# Tuning an antibody against cold shock protein CspA

The target is CspA from Alphaproteobacteria, a member of a small nucleic-acid-binding protein family. The site spans an aromatic strand surface, a short helix and neighbouring charged loops.

Target sequence: MAAGTVKWFNAQKGFGFIQPEDGSADAFVHISAVEQAGQQTLSEGQAVTYDLERGRNGKSSAVNLKIG

Starting antibody Fv: VH: QVQLQQPGAELVKPGASVKLSCKASGYGFLIYNYNWVKQRPGQGLEWIGNIFAYDRDTHYNEKFKNKATLTVDTSSSTAYMQLSSLTSDDSAVYYCANDDLYDEYWGQGTLVTVSA VL: DIVMTQAAPSVPVTPGESVSISCRSSKSLKDSNGKDQLYWFLQRPGQSPQLLIYRATNRASGVPDRFSGSGSGTAFTLRISRVEAEDVGVYYCLQALDVPNTFGAGTKLELK

Predicted structure:
């Protein structure tokens, strides 16, 4: 379980980034994960908690979002 | 919903090249990883490679490294695979499939027939 | 390359029965987040493959709950409870931990 702040999210493009609280590299977030959290989009500055999961391209993305 | 449109068939001659298209409809072309998979008649599935549309990060099965070239065109929401120096061993159905963290969608496949 | 082994090439079944399909990998499929990069697909006759299970245990959208995945590391199982006629086809496991990604050879589910 990680915590961070939404850096930006573009619902038309279908992705965005979360800036982790611990200062690690920005976490990619798919619109699918946003929709599974019951949201249509995210706003810059929102506090979120999330898990990291590796997709089939070998890249980790934010999942199990909780808006905070 | 995401749908992937592939041409049904391509008839090509030995030694030629063919560029197979995989047109995505729906939202979010850039968020998907696009895989290409070969299936010879009556046989199993063989992974050729993938390309992530956002950064074009591309991985190949070494077996296909000198056979297949993967690209994307974001303006048309289309993934491509070019097959070069075709032989009868390349006759197969070629699928494109895109994936995100939760789901994977497959095209109907393109039957490539290499015939003199 | 990681070798994926599906020991049974076919499994006969009577509708209403439960069956299990096994898949083993030559190397642990756990990624750095502790998740197994193991995927299950069904290819029905004349159709494209369809994702059933992602990361070993999670059902994809629209997949009936009679399909369940289990296992970890190097040994994985797809269980189909109360098999229906629409479940016939070839089941493939796929590992996506390493490049190249590799499929098992497939297990054909056939009605008796």
């Amino acid at each position: 379980m990680a915590a961070g702040t939404v850096k930006w999210f573009n619902a038309q493009k279908g992705f965005g980034f979360i800036q982790p609280e611990d200062g690690s590299a920005d976490a990619f977030v798919h619109i699918s994960a946003v929709e599974q959290a019951g949201q249509q989009t995210l706003s810059e500055g929102q506090a979120v908690t999330y898990d990291l999961e590796r997709g089939r391209n070998g890249k980790s993305s934010a999942v199990n979002l909780k808006i905070g | 919903q995401v749908q992937l449109q592939q041409p049904g068939a391509e008839l090509v001659k030995p030694g030629a090249s063919v560029k197979l298209s995989c047109k995505a409809s729906g939202y979010g072309f850039l968020i998907y990883n696009y895989n290409w998979v070969k299936q010879r008649p009556g046989q199993g599935l063989e992974w050729i490679g993938n390309i992530f549309a956002y950064d074009r990060d591309t991985h190949y099965n070494e077996k296909f490294k000198n056979k297949a070239t993967l690209t994307v065109d974001t303006s048309s929401s289309t993934a491509y695979m070019q097959l070069s120096s075709l032989t009868s061993d390349d006759s197969a159905v070629y699928y494109c499939a895109n994936d995100d963290l939760y789901d994977e969608y497959w095209g109907q496949g393109t039957l490539v027939t290499v015939s003199a | 390359d990681i070798v994926m082994t599906q020991a049974a090439p076919s499994v006969p079944v009577t509708p209403g029965e439960s069956v299990s399909i096994s898949c083993r990998s030559s190397k642990s499929l756990k990624d750095s987040n502790g998740k197994d990069q193991l995927y299950w697909f069904l290819q029905r006759p004349g159709q494209s493959p369809q994702l059933l299970i992602y990361r070993a245990t999670n059902r994809a959208s629209g997949v009936p709950d009679r399909f369940s995945g289990s296992g970890s590391g190097t040994a994985f199982t797809l269980r189909i409870s109360r098999v229906e006629a629409e479940d016939v086809g070839v089941y493939y496991c796929l590992q996506a931990l390493d490049v190249p990604n590799t499929f098992g050879a497939g297990t054909k589910l056939e009605l008796k």

Numbering is sequential along each chain. Initially, the heavy chain covers target F15, F28 and H30 and pairs acidic side chains with target R56 and K59, while the light chain meets target E53, R54 and R56. All structures and outcomes here come from computation, not laboratory measurement.

## Heavy-chain Y27N and light-chain N101Q

What happens when heavy-chain Y27N shrinks a CDR-H1 residue and light-chain N101Q lengthens one in CDR-L3? Predicted binding is stronger, and both mutations are kept. Heavy-chain position 27 gives up target I31, but the longer light-chain amide now hydrogen-bonds to the backbone and side chain of target R56. That reach may explain the gain, though neither mutation is tested alone.

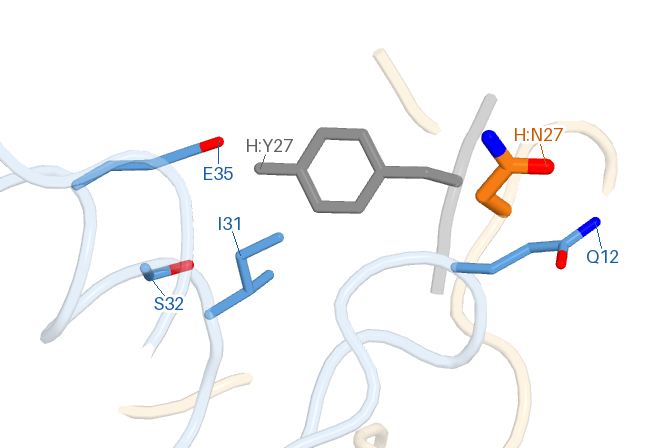
Heavy-chain Y27N near target Q12 and I31, with the old side chain gray, the new one orange and target residues blue. These views use one predicted model apiece and draw its polar contacts as dashes; the discussion ignores those that don't recur across predictions.

## Heavy-chain G28Y

Is there room in CDR-H1 for heavy-chain G28Y? The modelled interaction gets stronger, making this the best design so far. Glycine only grazes target K13, whereas tyrosine lies against target Q12, K13, G14 and I31 and hydrogen-bonds to the A11 backbone. The ring apparently fills unused space.

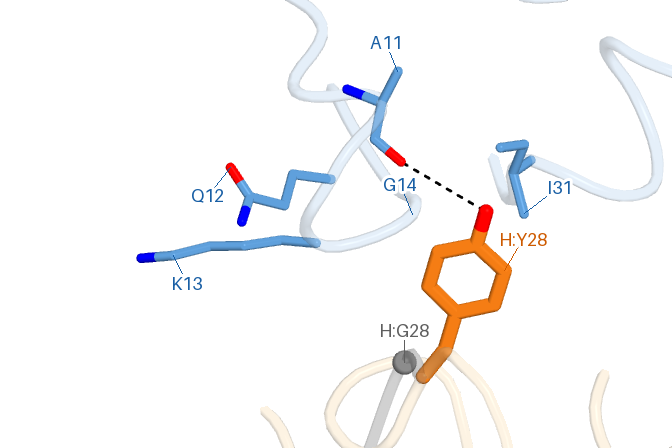
Heavy-chain G28Y beside target A11 to G14 and I31.

## Heavy-chain L30N and light-chain Q101L

Can polar and oily residues trade roles through heavy-chain L30N and light-chain Q101L? Predicted binding is far weaker, so both are dropped. Asparagine still touches target F15, but leucine cannot reproduce glutamine's hydrogen bonds to target R56. Heavy-chain N35 and N50 lose theirs too, suggesting that this arginine needs polar surroundings.

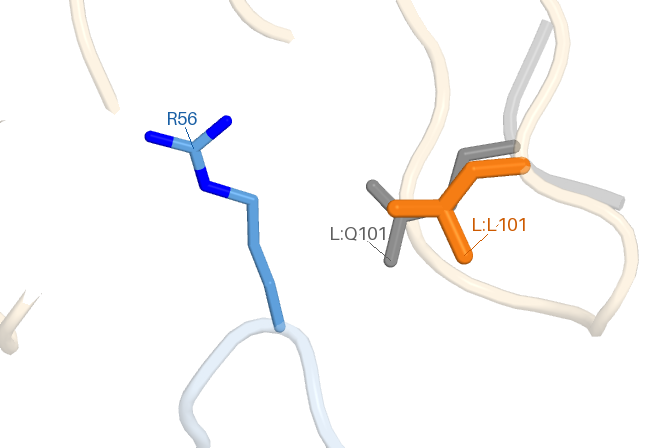
Light-chain Q101L beside target R56.

## Light-chain L97Y

Does a ring in CDR-L3, from light-chain L97Y, add anything? The mutation is predicted to be harmless but no improvement, and leucine stays. Either residue hydrogen-bonds to target R54 through its own backbone, which probably explains the indifference.

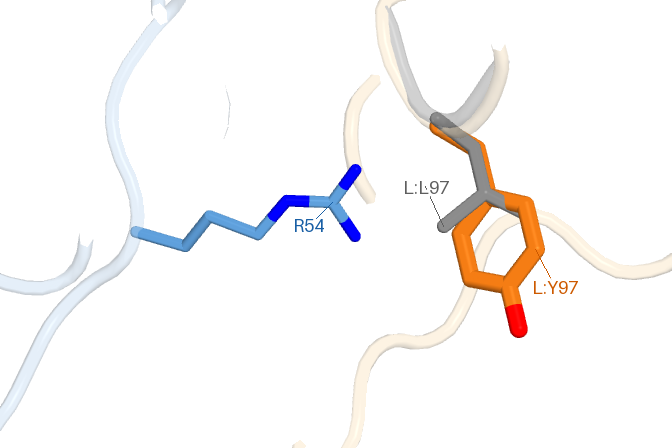
Light-chain L97Y beside target R54.

## Heavy-chain Y28G and D100T

How does heavy-chain Y28G fare alongside D100T in CDR-H3? The modelled interaction gets weaker, and neither is kept. Threonine settles against target H30, but glycine abandons the tyrosine's whole patch around target K13. Given the earlier gain from that ring alone, its removal is the likely cost.

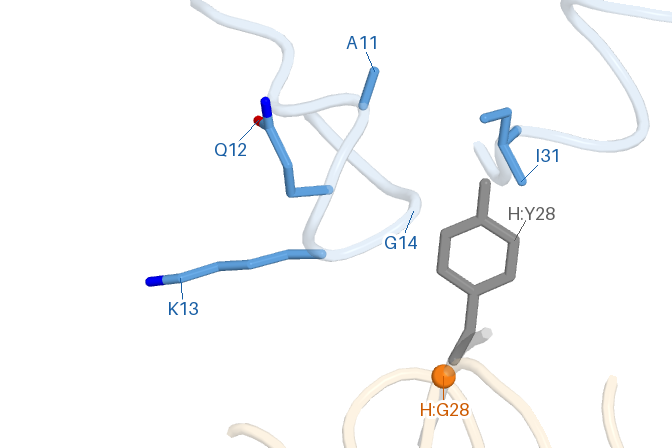
Heavy-chain Y28G near target A11 to G14 and I31.

## Heavy-chain N35D and light-chain Y39F

What if heavy-chain N35D adds a charge while light-chain Y39F removes a hydroxyl? The pair is predicted to be harmful and is set aside. Aspartate turns a hydrogen bond with target R56 into a salt bridge, and phenylalanine stays against that arginine, but light-chain L94 loses touch with it. Burying the charge or losing the hydroxyl may outweigh the bridge.

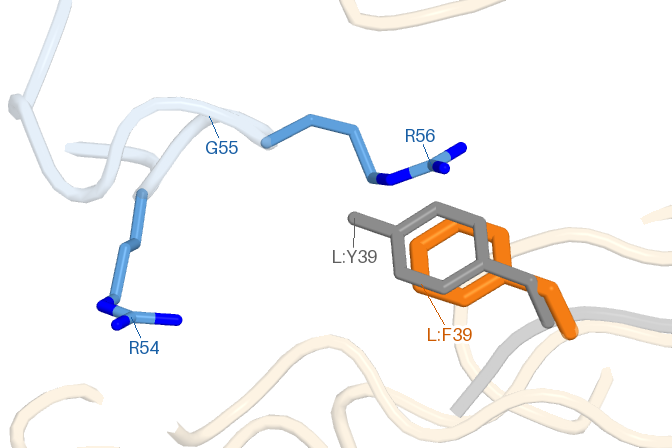
Light-chain Y39F near target R54, G55 and R56.

## Heavy-chain L30R and Y54W

Do the larger side chains of heavy-chain L30R and Y54W suit the site? Predicted binding weakens, and the variant is discarded. Tryptophan in CDR-H2 covers target F15, F17 and F28, just as tyrosine does. Arginine retains target F15 but brings positive charge near target K13, so repulsion is a plausible cause.

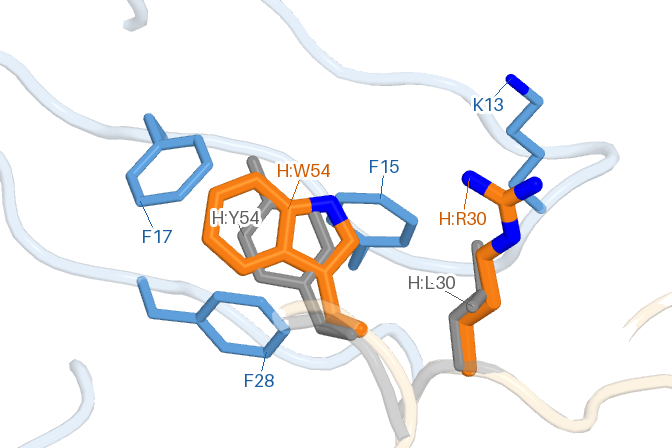
Heavy-chain L30R and Y54W with target K13, F15, F17 and F28.

## Heavy-chain Y102Q and light-chain Y39W

What comes of removing a ring with heavy-chain Y102Q and enlarging another with light-chain Y39W? The modelled interaction is weaker, so both tyrosines stay. Glutamine exchanges broad contact with target helix residues S32, A33 and Q36 for a hydrogen bond to Q36. Tryptophan still meets target R56, but light-chain K35 loses its salt bridge to target E53. Either loss could matter.

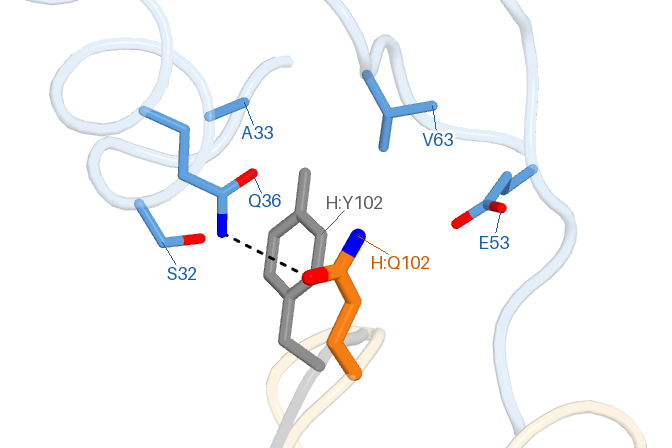
Heavy-chain Y102Q near target S32, A33 and Q36.

## Heavy-chain L101Y

Would CDR-H3 benefit from the bulk of heavy-chain L101Y? This mutation is predicted to be harmful and is not kept. Leucine touches target H30, and tyrosine additionally reaches R54, G55 and S61. However, heavy-chain N50 and light-chain L94 let go of target R56, so the ring may disturb its neighbours' fit.

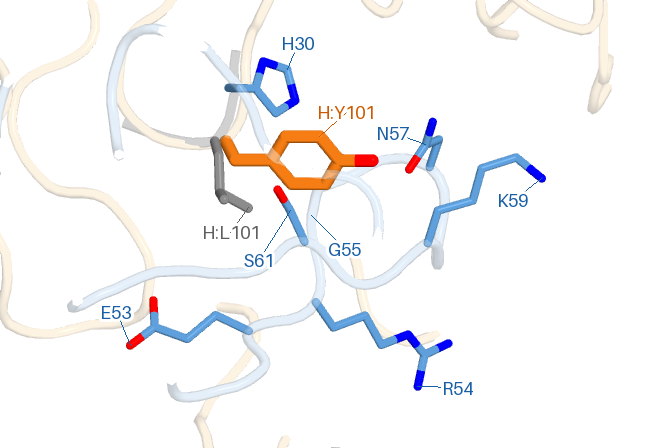
Heavy-chain L101Y among target H30, R54, G55 and S61.

## Heavy-chain Y28F and D55S

Can the antibody spare the polar groups trimmed by heavy-chain Y28F and D55S? Predicted binding is weaker, and both are rejected. Phenylalanine preserves the ring contacts but lacks the hydrogen bond to target A11, while serine in CDR-H2 forfeits a salt bridge to target K59. Their shares of the cost cannot be separated.

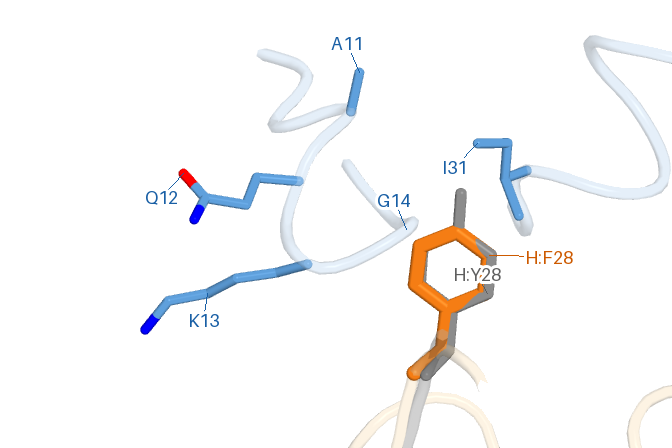
Heavy-chain Y28F beside target A11 to G14 and I31.

## Heavy-chain D99K and light-chain A96L

What follows a charge reversal, heavy-chain D99K, paired with the bulkier light-chain A96L? The modelled interaction gets far weaker, and neither goes forward. Both original residues sit by target R56, but the variant yields no reliable bound structure. Repulsion and crowding around the arginine are therefore only guesses.

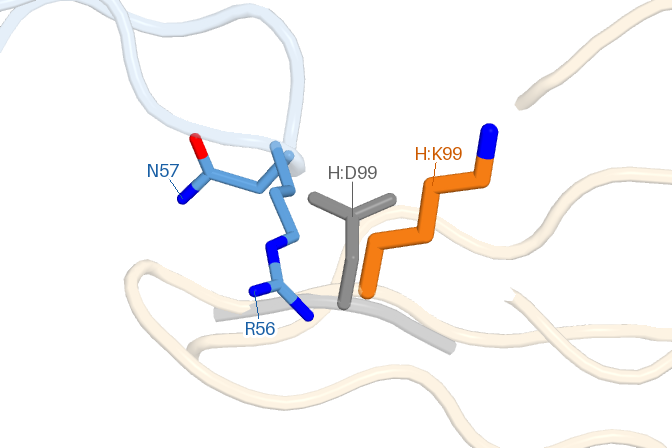
Heavy-chain D99K with target R56 and N57.

## Heavy-chain D100N and light-chain Y39W

Does light-chain Y39W behave differently when paired with heavy-chain D100N? Predicted binding is again weaker, leaving the best design so far unchanged. Asparagine skims target H30 and S32 as aspartate does, and tryptophan stays on target R56, so direct contacts explain little. Heavy-chain N50 and light-chain L94 lose that arginine, perhaps through crowding.

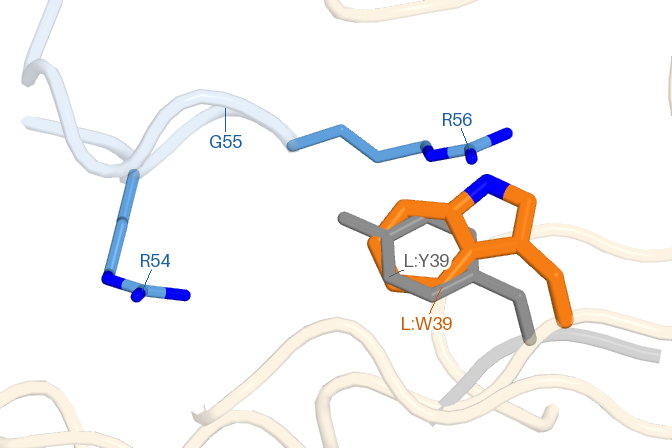
Light-chain Y39W near target R54, G55 and R56.

## Heavy-chain N33Q and D55Y

Is the longer reach of heavy-chain N33Q and D55Y useful? Together they are predicted to be very harmful and are dropped. Glutamine in CDR-H1 adds hydrogen bonds to target N57, but tyrosine replaces the salt bridge to target K59 with simple contact. Heavy-chain N35 and N50 also release target R56, and these losses seem to dominate.

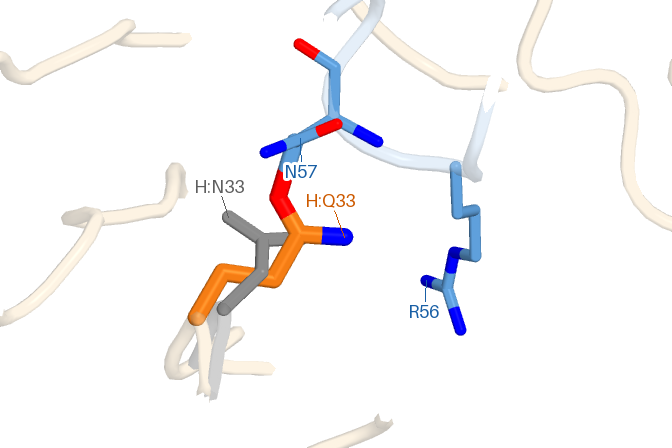
Heavy-chain N33Q beside target R56 and N57.

## Heavy-chain L30I and light-chain L97Q

How about heavy-chain L30I with light-chain L97Q? Predicted binding is essentially unchanged, and both leucines remain. Isoleucine offers target F15 a similar oily surface. Glutamine adds a side-chain hydrogen bond to target R54, which may merely replace one to water.

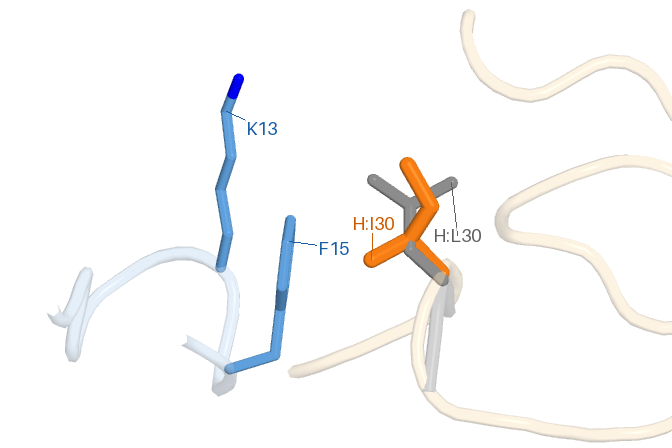
Heavy-chain L30I near target K13 and F15.

## Heavy-chain D57N and D100W

What if heavy-chain D57N and D100W exchange acids for an amide and a large ring? The modelled interaction becomes much weaker, so the aspartates stay. Tryptophan spreads over target F28, H30, K59 and S61, yet asparagine loses the salt bridge to K59, and heavy-chain N35 and N50 lose their hydrogen bonds to target R56. Extra surface apparently cannot replace these polar contacts.

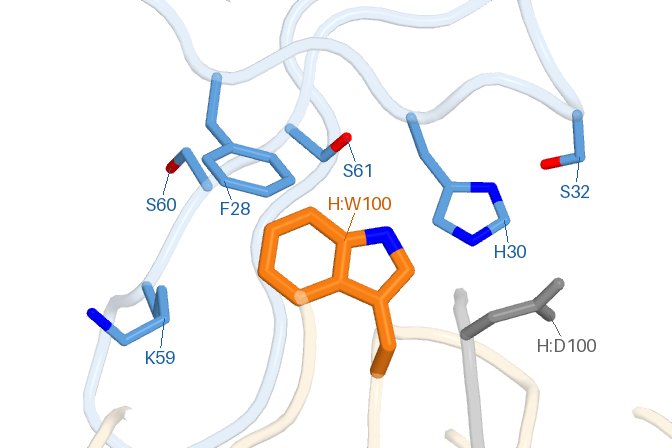
Heavy-chain D100W among target F28, H30, K59 and S61.

## Heavy-chain Y102F and light-chain L97E

What results when heavy-chain Y102F removes a hydroxyl and light-chain L97E adds a charge? The pair is predicted to be helpful, and both are kept. Phenylalanine holds the target helix and also reaches target V63. Glutamate retains the backbone hydrogen bond to target R54 and gains a salt bridge to it, as does light-chain D31. Charge may supply what tyrosine and glutamine do not at this position, but either mutation could be responsible.

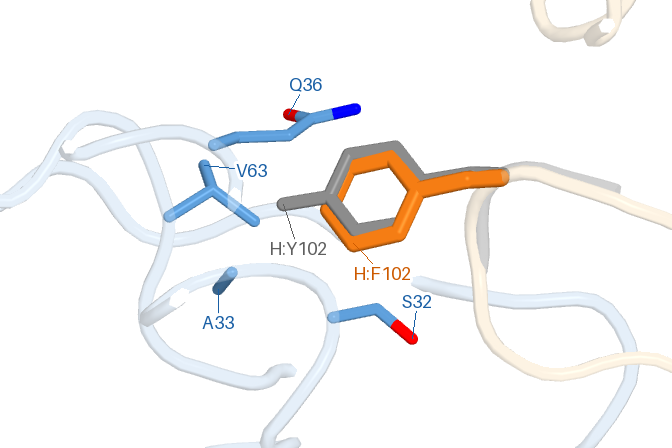
Heavy-chain Y102F with target S32, A33, Q36 and V63.

## The resulting design

The best design overall carries heavy-chain Y27N, G28Y and Y102F with light-chain L97E and N101Q. Its interface is confidently modelled, and its predicted binding is far stronger than the starting antibody's.

Its sequence: VH: QVQLQQPGAELVKPGASVKLSCKASGNYFLIYNYNWVKQRPGQGLEWIGNIFAYDRDTHYNEKFKNKATLTVDTSSSTAYMQLSSLTSDDSAVYYCANDDLFDEYWGQGTLVTVSA VL: DIVMTQAAPSVPVTPGESVSISCRSSKSLKDSNGKDQLYWFLQRPGQSPQLLIYRATNRASGVPDRFSGSGSGTAFTLRISRVEAEDVGVYYCLQAEDVPQTFGAGTKLELK

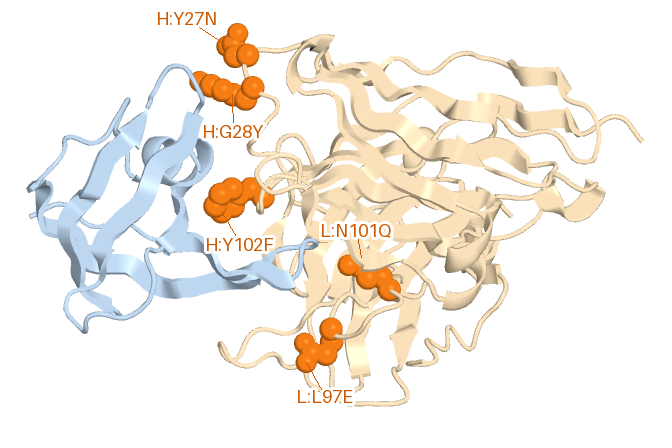
The whole complex, with the target pale blue, the antibody pale orange and the mutated side chains as orange spheres.

## What CspA wants from a binder

The predictions favor a snug, polar pocket for target R56, with hydrogen-bonding amides at heavy-chain N35 and N50 and light-chain Q101, acids at heavy-chain D99 and E104, and walls formed by light-chain Y39 and L94. They also favor complementary charges nearby: heavy-chain D55 and D57 for target K59, light-chain D31 and E97 for target R54, and light-chain K35 and R55 for target E53.

Elsewhere they favor rings and oily side chains. Heavy-chain Y28 on the target loop around K13 is the clearest individual gain. Heavy-chain L30, I31, F52 and Y54 cover the aromatic surface, and heavy-chain F102 covers the helix.

The predictions argue against tyrosine at heavy-chain position 101 and, less certainly because the mutations come in pairs, against positive charge at heavy-chain 30 or 99, tryptophan at light-chain 39, and removing the acids facing target K59. Added contacts tend not to improve predicted binding when they cost the existing ones around target R56.